The target was an RNA-binding protein from Bacteroidota: MNKTISFNLQNKFIELNKLLKVLSLVETGGQANKLISEGLIEYNGKIETRKRLKVKKGDNIVFGNIIISVL

The starting binder was a nanobody (VHH), numbered sequentially along its chain: QLQLQESGPGLVKPSETLSLTCTVSGGLIDFINFAWSWIRQPPGKGLEWIGHIYVSGSTKYNPSLENRVTISVDTSKNQFSLKLSSVTAADTAVYYCARGFIERSGGLFILYRGQGTLVTVSS

Predicted complex (target, then binder):
């Protein structure tokens, strides 16, 4: 089953690694960086390995069956 | 927040089956990319990977233990379990459950680990 998490963006962007930490998918930035570098994260339908990618309102981040909708 | 808690008997007799359950709270177990893992640390020794399971039911076991190990998952209870048969004193260890993922190199990268539970195999 897919699990959807909504994230309300307060600024113009959030870095991908920080987003994963804020949502408690990982405990640390290092864990986020490792998860991203391993090719387990999709950004708007494509595998993303840029750890500090600027995620913006309207973006979708996918990790397996977890869907993050940035609002 | 996400927590993993091991439960089961702390004392097991030789030749019997060691049985542990990991209860996952503060998050769901049904994430398909996580390797739900069992590891152990015998007294005075390093960590030894026992095996892992994905919620698909797919498992992988340490070859040195695979004939004695069964790992299972019950997503409705948010639990996964370990059974290790025909135990001896060498199986005395602190047992941990963990959530991780498998690196491209083939190693287990741990994201969350339980507190651990000591299991003693003794007559």
């Amino acid at each position: 089953m897919n699990k959807t998490i909504s994230f309300n963006l307060q600024n113009k962007f959030i870095e991908l690694n920080k987003l994963l930490k804020v949502l408690s998918l990982v405990e640390t930035g290092g864990q986020a960086n490792k998860l991203i570098s391993e090719g387990l994260i999709e950004y708007n339908g494509k595998i993303e390995t840029r750890k500090r990618l600027k995620v913006k309102k309207g973006d979708n981040i996918v990790f397996g069956n977890i869907i993050i909708s940035v609002l | 927040q996400l927590q993993l808690q091991e439960s089961g008997p702390g004392l097991v007799k030789p030749s019997e089956t060691l049985s542990l359950t990991c209860t996952v709270s503060g998050g769901l177990i049904d994430f398909i990319n996580f390797a739900w893992s069992w590891i152990r640390q015998p007294p005075g020794k390093g960590l030894e990977w026992i095996g892992h399971i994905y919620v698909s039911g797919s498992t992988k076991y340490n070859p040195s233990l695979e004939n004695r190990v069964t790992i299972s998952v019950d997503t409705s209870k948010n639990q996964f379990s370990l059974k290790l048969s025909s135990v001896t004193a060498a199986d005395t260890a602190v047992y941990y459950c963990a959530r991780g993922f498998i690196e491209r190199s083939g190693g287990l990268f741990i994201l969350y680990r339980g507190q651990g539970t000591l299991v003693t195999v003794s007559s």

All structures and effects on binding described here came from computation rather than measurement.

The first candidate carried F109D in CDR3, and its predicted binding was reduced. In the parent, the best design up to that point, F109 lay against target Q31 and K34. Aspartate might seem a natural partner for the lysine, but the candidate could not be placed reliably on the target. The ring's broad nonpolar face probably served this site better than a small charged group.

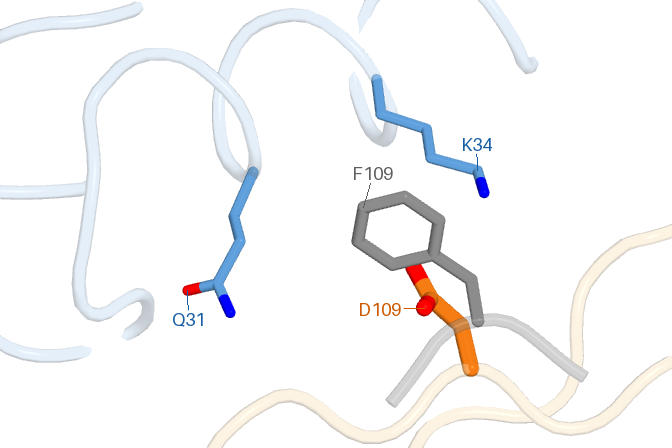
Binder F109D beside target Q31 and K34, with the old side chain in gray, the new one in orange and target residues in blue. In every panel, a dashed line is a polar contact in that particular model; only those that persist from model to model count as bonds in the text.

F31R, in CDR1, was predicted to be damaging. The phenylalanine had rested on I66, in a strand of the target, and with arginine there was no dependable model of the complex. A likely reason was the cost of pressing a charged, strongly hydrated group against a hydrocarbon side chain.

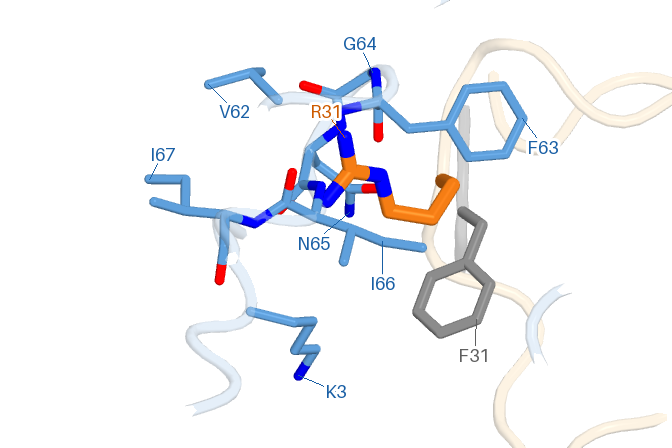
F31R laid onto the parent's pose, near target F63, N65 and I66.

Reversing a CDR3 charge with R104E reduced predicted binding. R104 had leaned on target E38 and formed hydrogen bonds with it that involved the backbones of both residues. The candidate's position remained uncertain, but a glutamate here would bring two negative charges together, making repulsion a plausible cause.

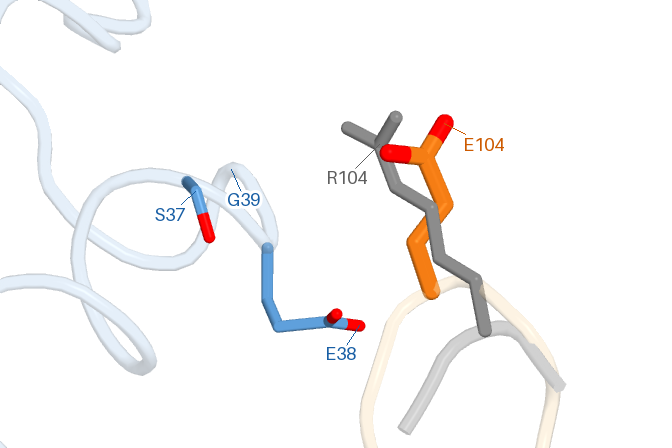
R104E superimposed on the parent's pose, with target S37, E38 and G39.

With F101K, also in CDR3, predicted binding was greatly reduced. The parent's ring nestled among target K34, L35, E38 and L40, where the leucines and the carbon stems of the charged residues offered a nonpolar surface. No convincing arrangement emerged for the lysine candidate. Any attraction to target E38 apparently could not repay losing the ring and placing a charge beside leucines.

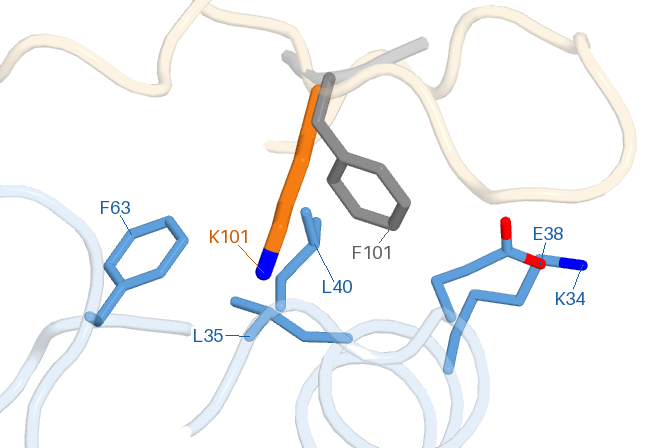
F101K laid onto the parent's pose, among target K34, L35, E38 and L40.

The CDR3 change E103K was predicted to be damaging. E103 had lain along target K34 and formed a salt bridge with it, although it also sat near the like charge of target E38. Lysine would reverse both relationships. The complex could not be modelled with confidence, but the result suggested that pairing with K34 mattered more than avoiding E38.

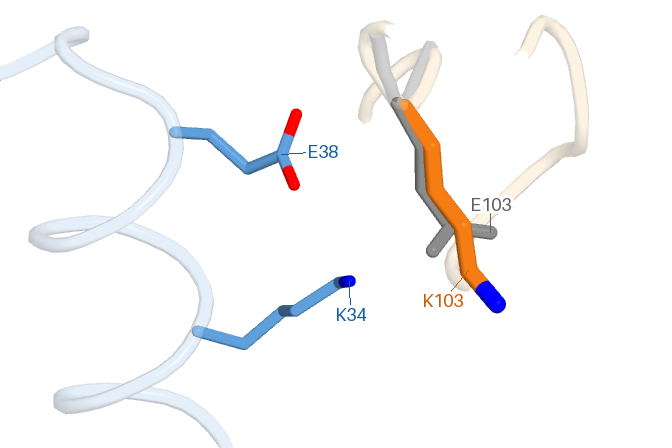
E103K overlaid on the parent's pose, beside target K34 and E38.

L28F, in CDR1, improved predicted binding and was carried forward. The leucine had only grazed target K3, and the phenylalanine made no consistent contact with the target in this candidate, so direct contacts did not explain the gain. Binder F31, however, now reached target F63. The larger residue may have acted indirectly, by adjusting how the loop lay.

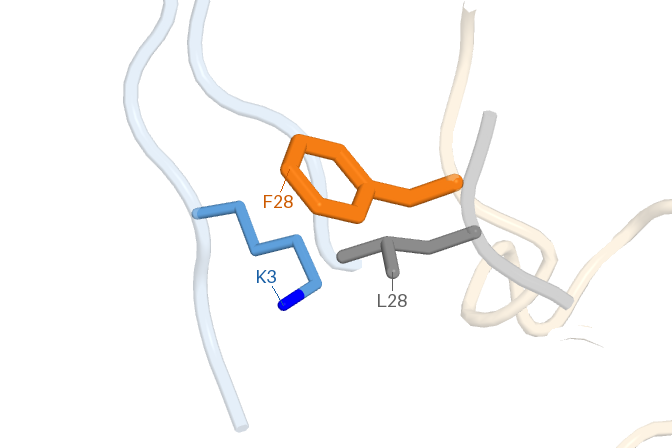
L28F in the binder, shown with target K3.

On this new parent, the CDR1 change N33L greatly improved predicted binding and was kept. Asparagine had touched only target F63, whereas leucine spread across target L40, F63 and G64. Replacing a polar amide with hydrocarbon probably allowed this nonpolar patch to be covered snugly without burying unpaired hydrogen-bonding groups. Elsewhere, binder E103 came to rest against target E38, while binder D30 lost its packing against target K3.

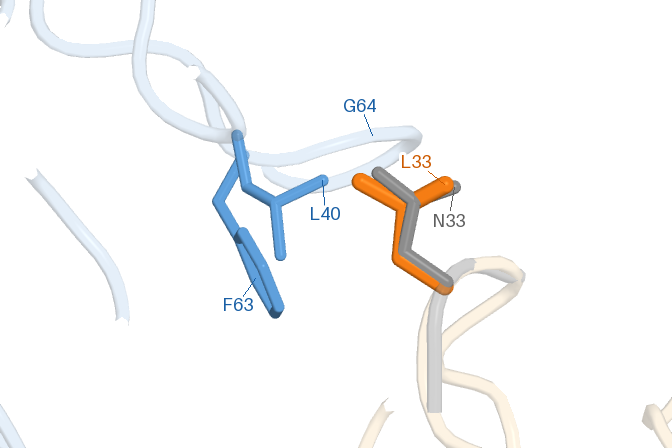
N33L with target L40, F63 and G64.

At the same position, L33F was predicted to be severely damaging. Phenylalanine met the same target residues, L40, F63 and G64, and binder Y112 even gained a hydrogen bond to the backbone of target E27. The contacts alone therefore did not account for the loss. Perhaps the flat, rigid ring fitted the patch less well than the smaller, branched leucine.

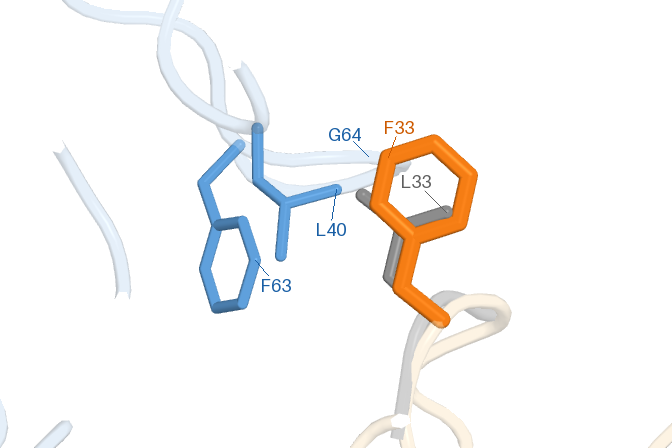
L33F beside target L40, F63 and G64.

D30Y, in CDR1, sharply reduced predicted binding. Tyrosine preserved the hydrogen bond from the binder's backbone to target N65 and added packing against target K3, while binder E103 lost its packing on target E38. The change also removed a negative charge near K3, and the ring may have been a poor substitute for that attraction.

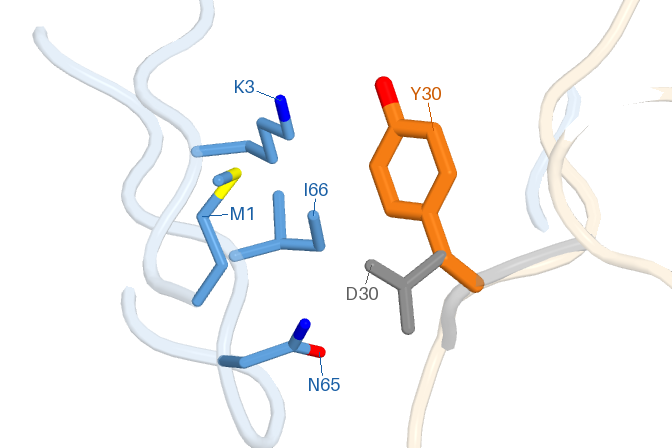
D30Y near target M1, K3, N65 and I66.

The next candidate combined F34I in CDR1 with R104D in CDR3, and its predicted binding was greatly reduced. Binder F34 had lain against target F63, and R104 had engaged target E38; with both replaced, no reliable binding geometry was found. Losing an aromatic pairing and setting an acid beside E38 were both plausible costs. The latter echoed R104E, but the two effects could not be separated.

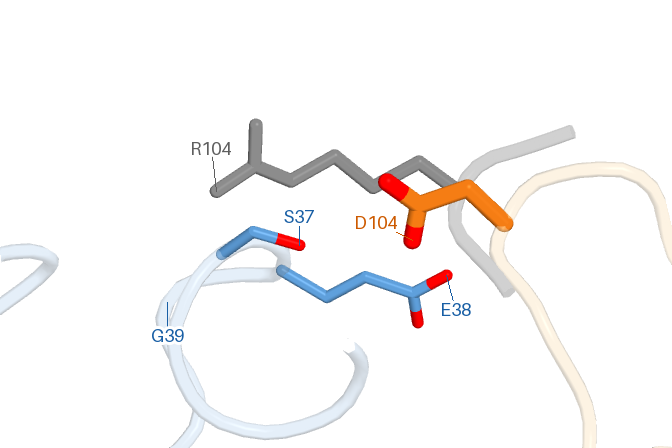
R104D with target S37, E38 and G39.

E103D, which shortened the side chain by one methylene group, was predicted to be highly damaging. Aspartate retained the salt bridge and packing with target K34, but no longer lay against target E38 or close to its charge. Relief of that repulsion evidently brought no net benefit. Together with E103K, this suggested that the position needed glutamate's reach as well as its charge.

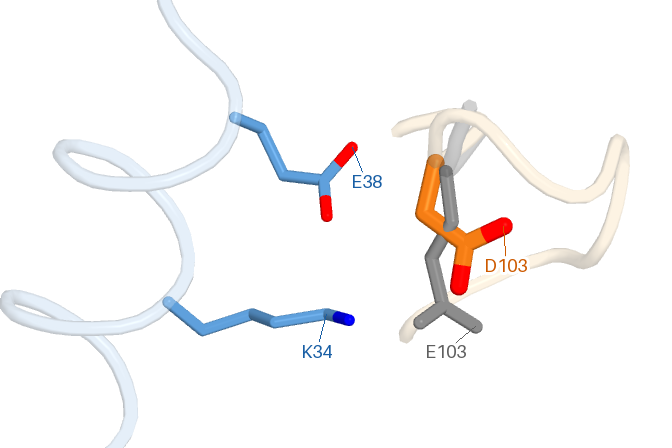
E103D beside target K34 and E38.

Two prolines, I32P in CDR1 and L111P in CDR3, greatly reduced predicted binding. In the parent, I32 touched target G64 and N65, L111 touched target Q31, and their backbones formed hydrogen bonds to N65 and Q31, respectively. The candidate had no well-defined placement. Proline lacks an amide hydrogen and restricts the main chain, so either change could have disrupted these bonds.

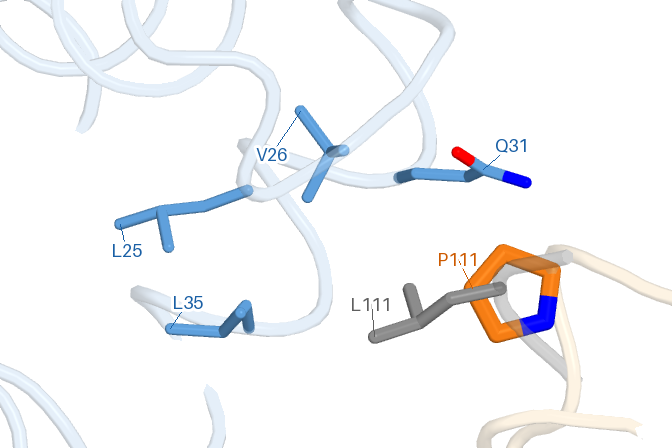
L111P laid onto the parent's pose, near target L25, V26, Q31 and L35.

I32T in CDR1 together with Y112S in CDR3 was predicted to be advantageous, and this candidate became the parent. Threonine gave up contact with target G64 but kept the backbone hydrogen bond to target N65 and added bonds to that residue's side chain and backbone. Serine formed a hydrogen bond with target E27, where tyrosine had simply rested. Binder R99 lost a bond to the backbone of target S24. Small hydroxyl side chains seemed to suit these polar loops, although neither change could be credited alone.

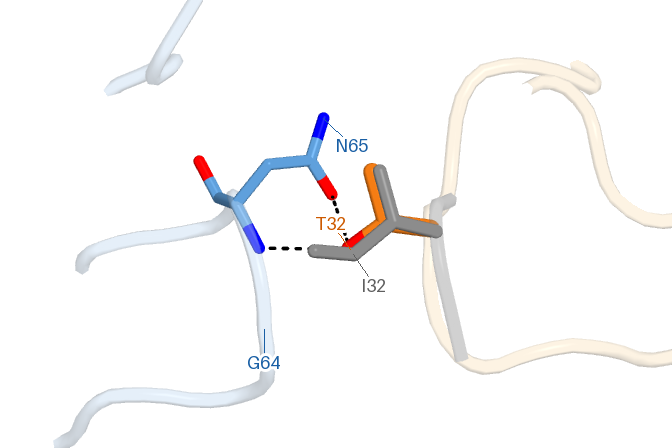
I32T with target G64 and N65.

When F101Y and F109V were paired in CDR3, predicted binding was greatly reduced. Tyrosine still met target L35, E38 and L40 and added a hydrogen bond to E38, but it lost contact with target K34. Valine only brushed K34, where the ring at position 109 had covered both that residue and target Q31. Binder T32 also lost its added bonds to target N65, and binder E103 no longer rested on target E38. The new hydrogen bond apparently could not offset thinner coverage of the target helix, though each change's share of the loss remained unknown.

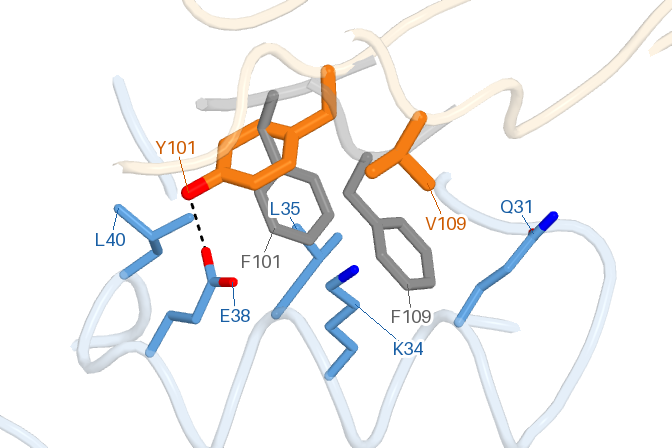
F101Y and F109V with target Q31, K34, L35, E38 and L40.

T32H left predicted binding essentially unchanged, and the parent kept its threonine. Histidine maintained the backbone hydrogen bond and packing with target N65 but lacked threonine's additional bonds. Those bonds therefore appeared dispensable, and the main chain may have mattered more at this CDR1 position than the identity of the side chain.

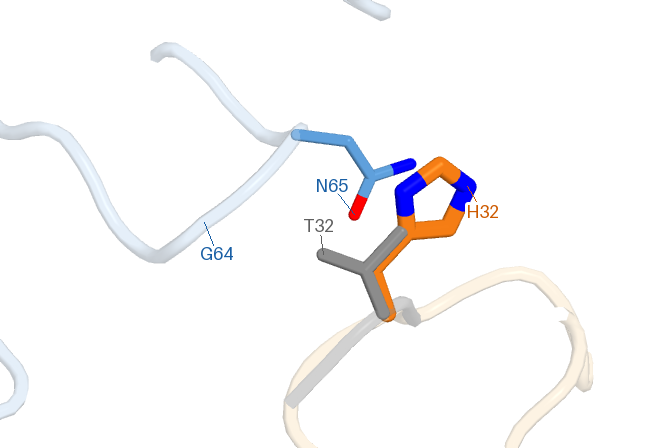
T32H beside target G64 and N65.

R99L, in CDR3, was predicted to be severely damaging. Arginine had formed a hydrogen bond to the backbone of L25, in a loop of the target, whereas leucine found no lasting contact. A shorter hydrocarbon side chain has no donor to offer a backbone carbonyl, so the loss of this polar anchor was the likely cause.

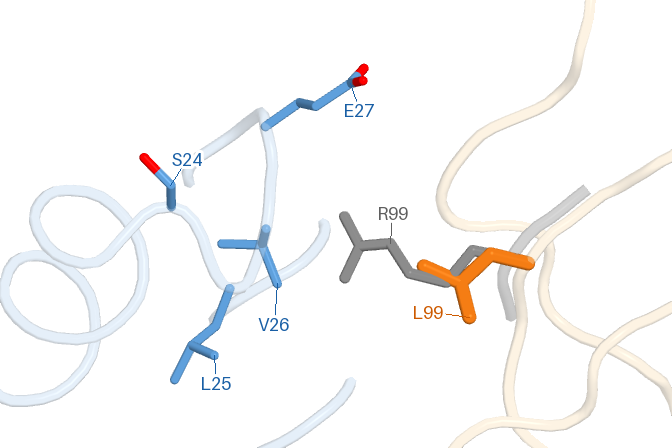
R99L near target S24, L25, V26 and E27.

A candidate with L33V in CDR1 and R99Y in CDR3 showed reduced predicted binding. Valine touched target L40 and F63 but fell short of G64, and binder F31 lost its contact with target F63. Tyrosine, like leucine before it, failed to replace arginine's bond to the backbone of target L25 and did not engage the target consistently. Either the incomplete cover of the nonpolar patch or the missing bond could have been responsible.

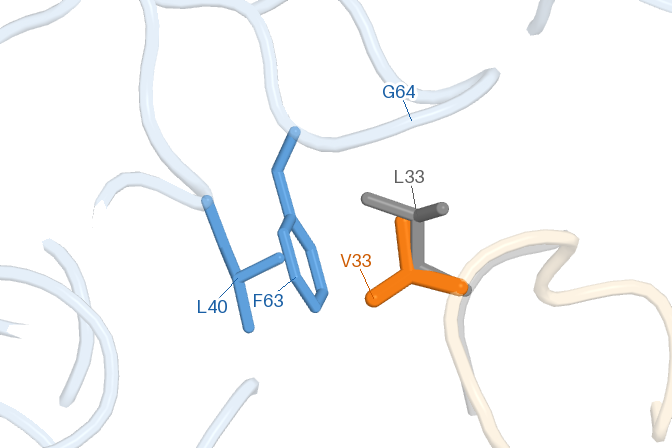
L33V with target L40, F63 and G64.

With L33W, predicted binding was greatly reduced. Tryptophan lay against target L40, F63 and G64, just as leucine had, while binder E103 lost its packing against target E38. As with L33F, the local contacts did not explain the outcome. The two results together suggested that a bulky ring could reach this patch only at some cost to the fit of the complex.

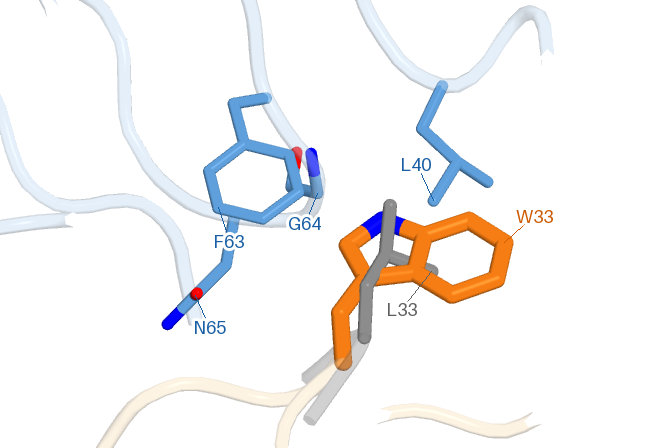
L33W beside target L40, F63, G64 and N65.

The best design of the series carried L28F, I32T, N33L and Y112S. Its predicted binding was greatly improved over that of the starting nanobody, and its interface was modelled with confidence.

Its sequence was: QLQLQESGPGLVKPSETLSLTCTVSGGFIDFTLFAWSWIRQPPGKGLEWIGHIYVSGSTKYNPSLENRVTISVDTSKNQFSLKLSSVTAADTAVYYCARGFIERSGGLFILSRGQGTLVTVSS

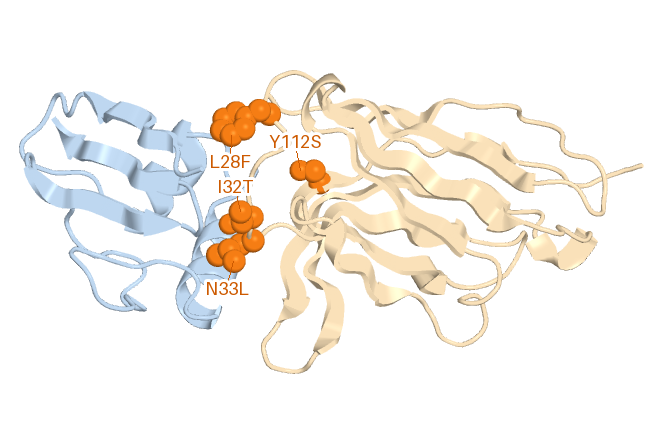
The whole final complex, with the target in pale blue, the binder in pale orange and the side chains that differ from the start as orange spheres.

The predictions favored a binder whose CDR1 covered the nonpolar surface around target L40, F63, G64 and I66. Leucine was the best residue tried at binder position 33, far ahead of both polar asparagine and the larger aromatic rings. Phenylalanines completed the cover in the final model: binder F31 lay on target L25, F63 and I66, binder F34 on target F63, and binder F28 on target K3 and I66. Aspartate was preferred to tyrosine at binder position 30, where it formed a salt bridge with target K3. The main chain at binder positions 30 and 32 bonded to target N65, and position 32 accepted either threonine or histidine.

In CDR3, the predictions favored phenylalanines at positions 101 and 109 against the target helix, flanked by complementary charges: a glutamate at 103 for target K34 and an arginine at 104 for target E38. Binder R99 reached the backbone of target L25, the main chain of binder L111 bonded to target Q31, and binder S112 offered a hydroxyl to target E27. The changes to avoid were charges in place of the contacting rings, reversed or shortened charged partners, loss of the arginine at 99, aromatic bulk at 33, and probably proline where the binder's backbone made hydrogen bonds to the target.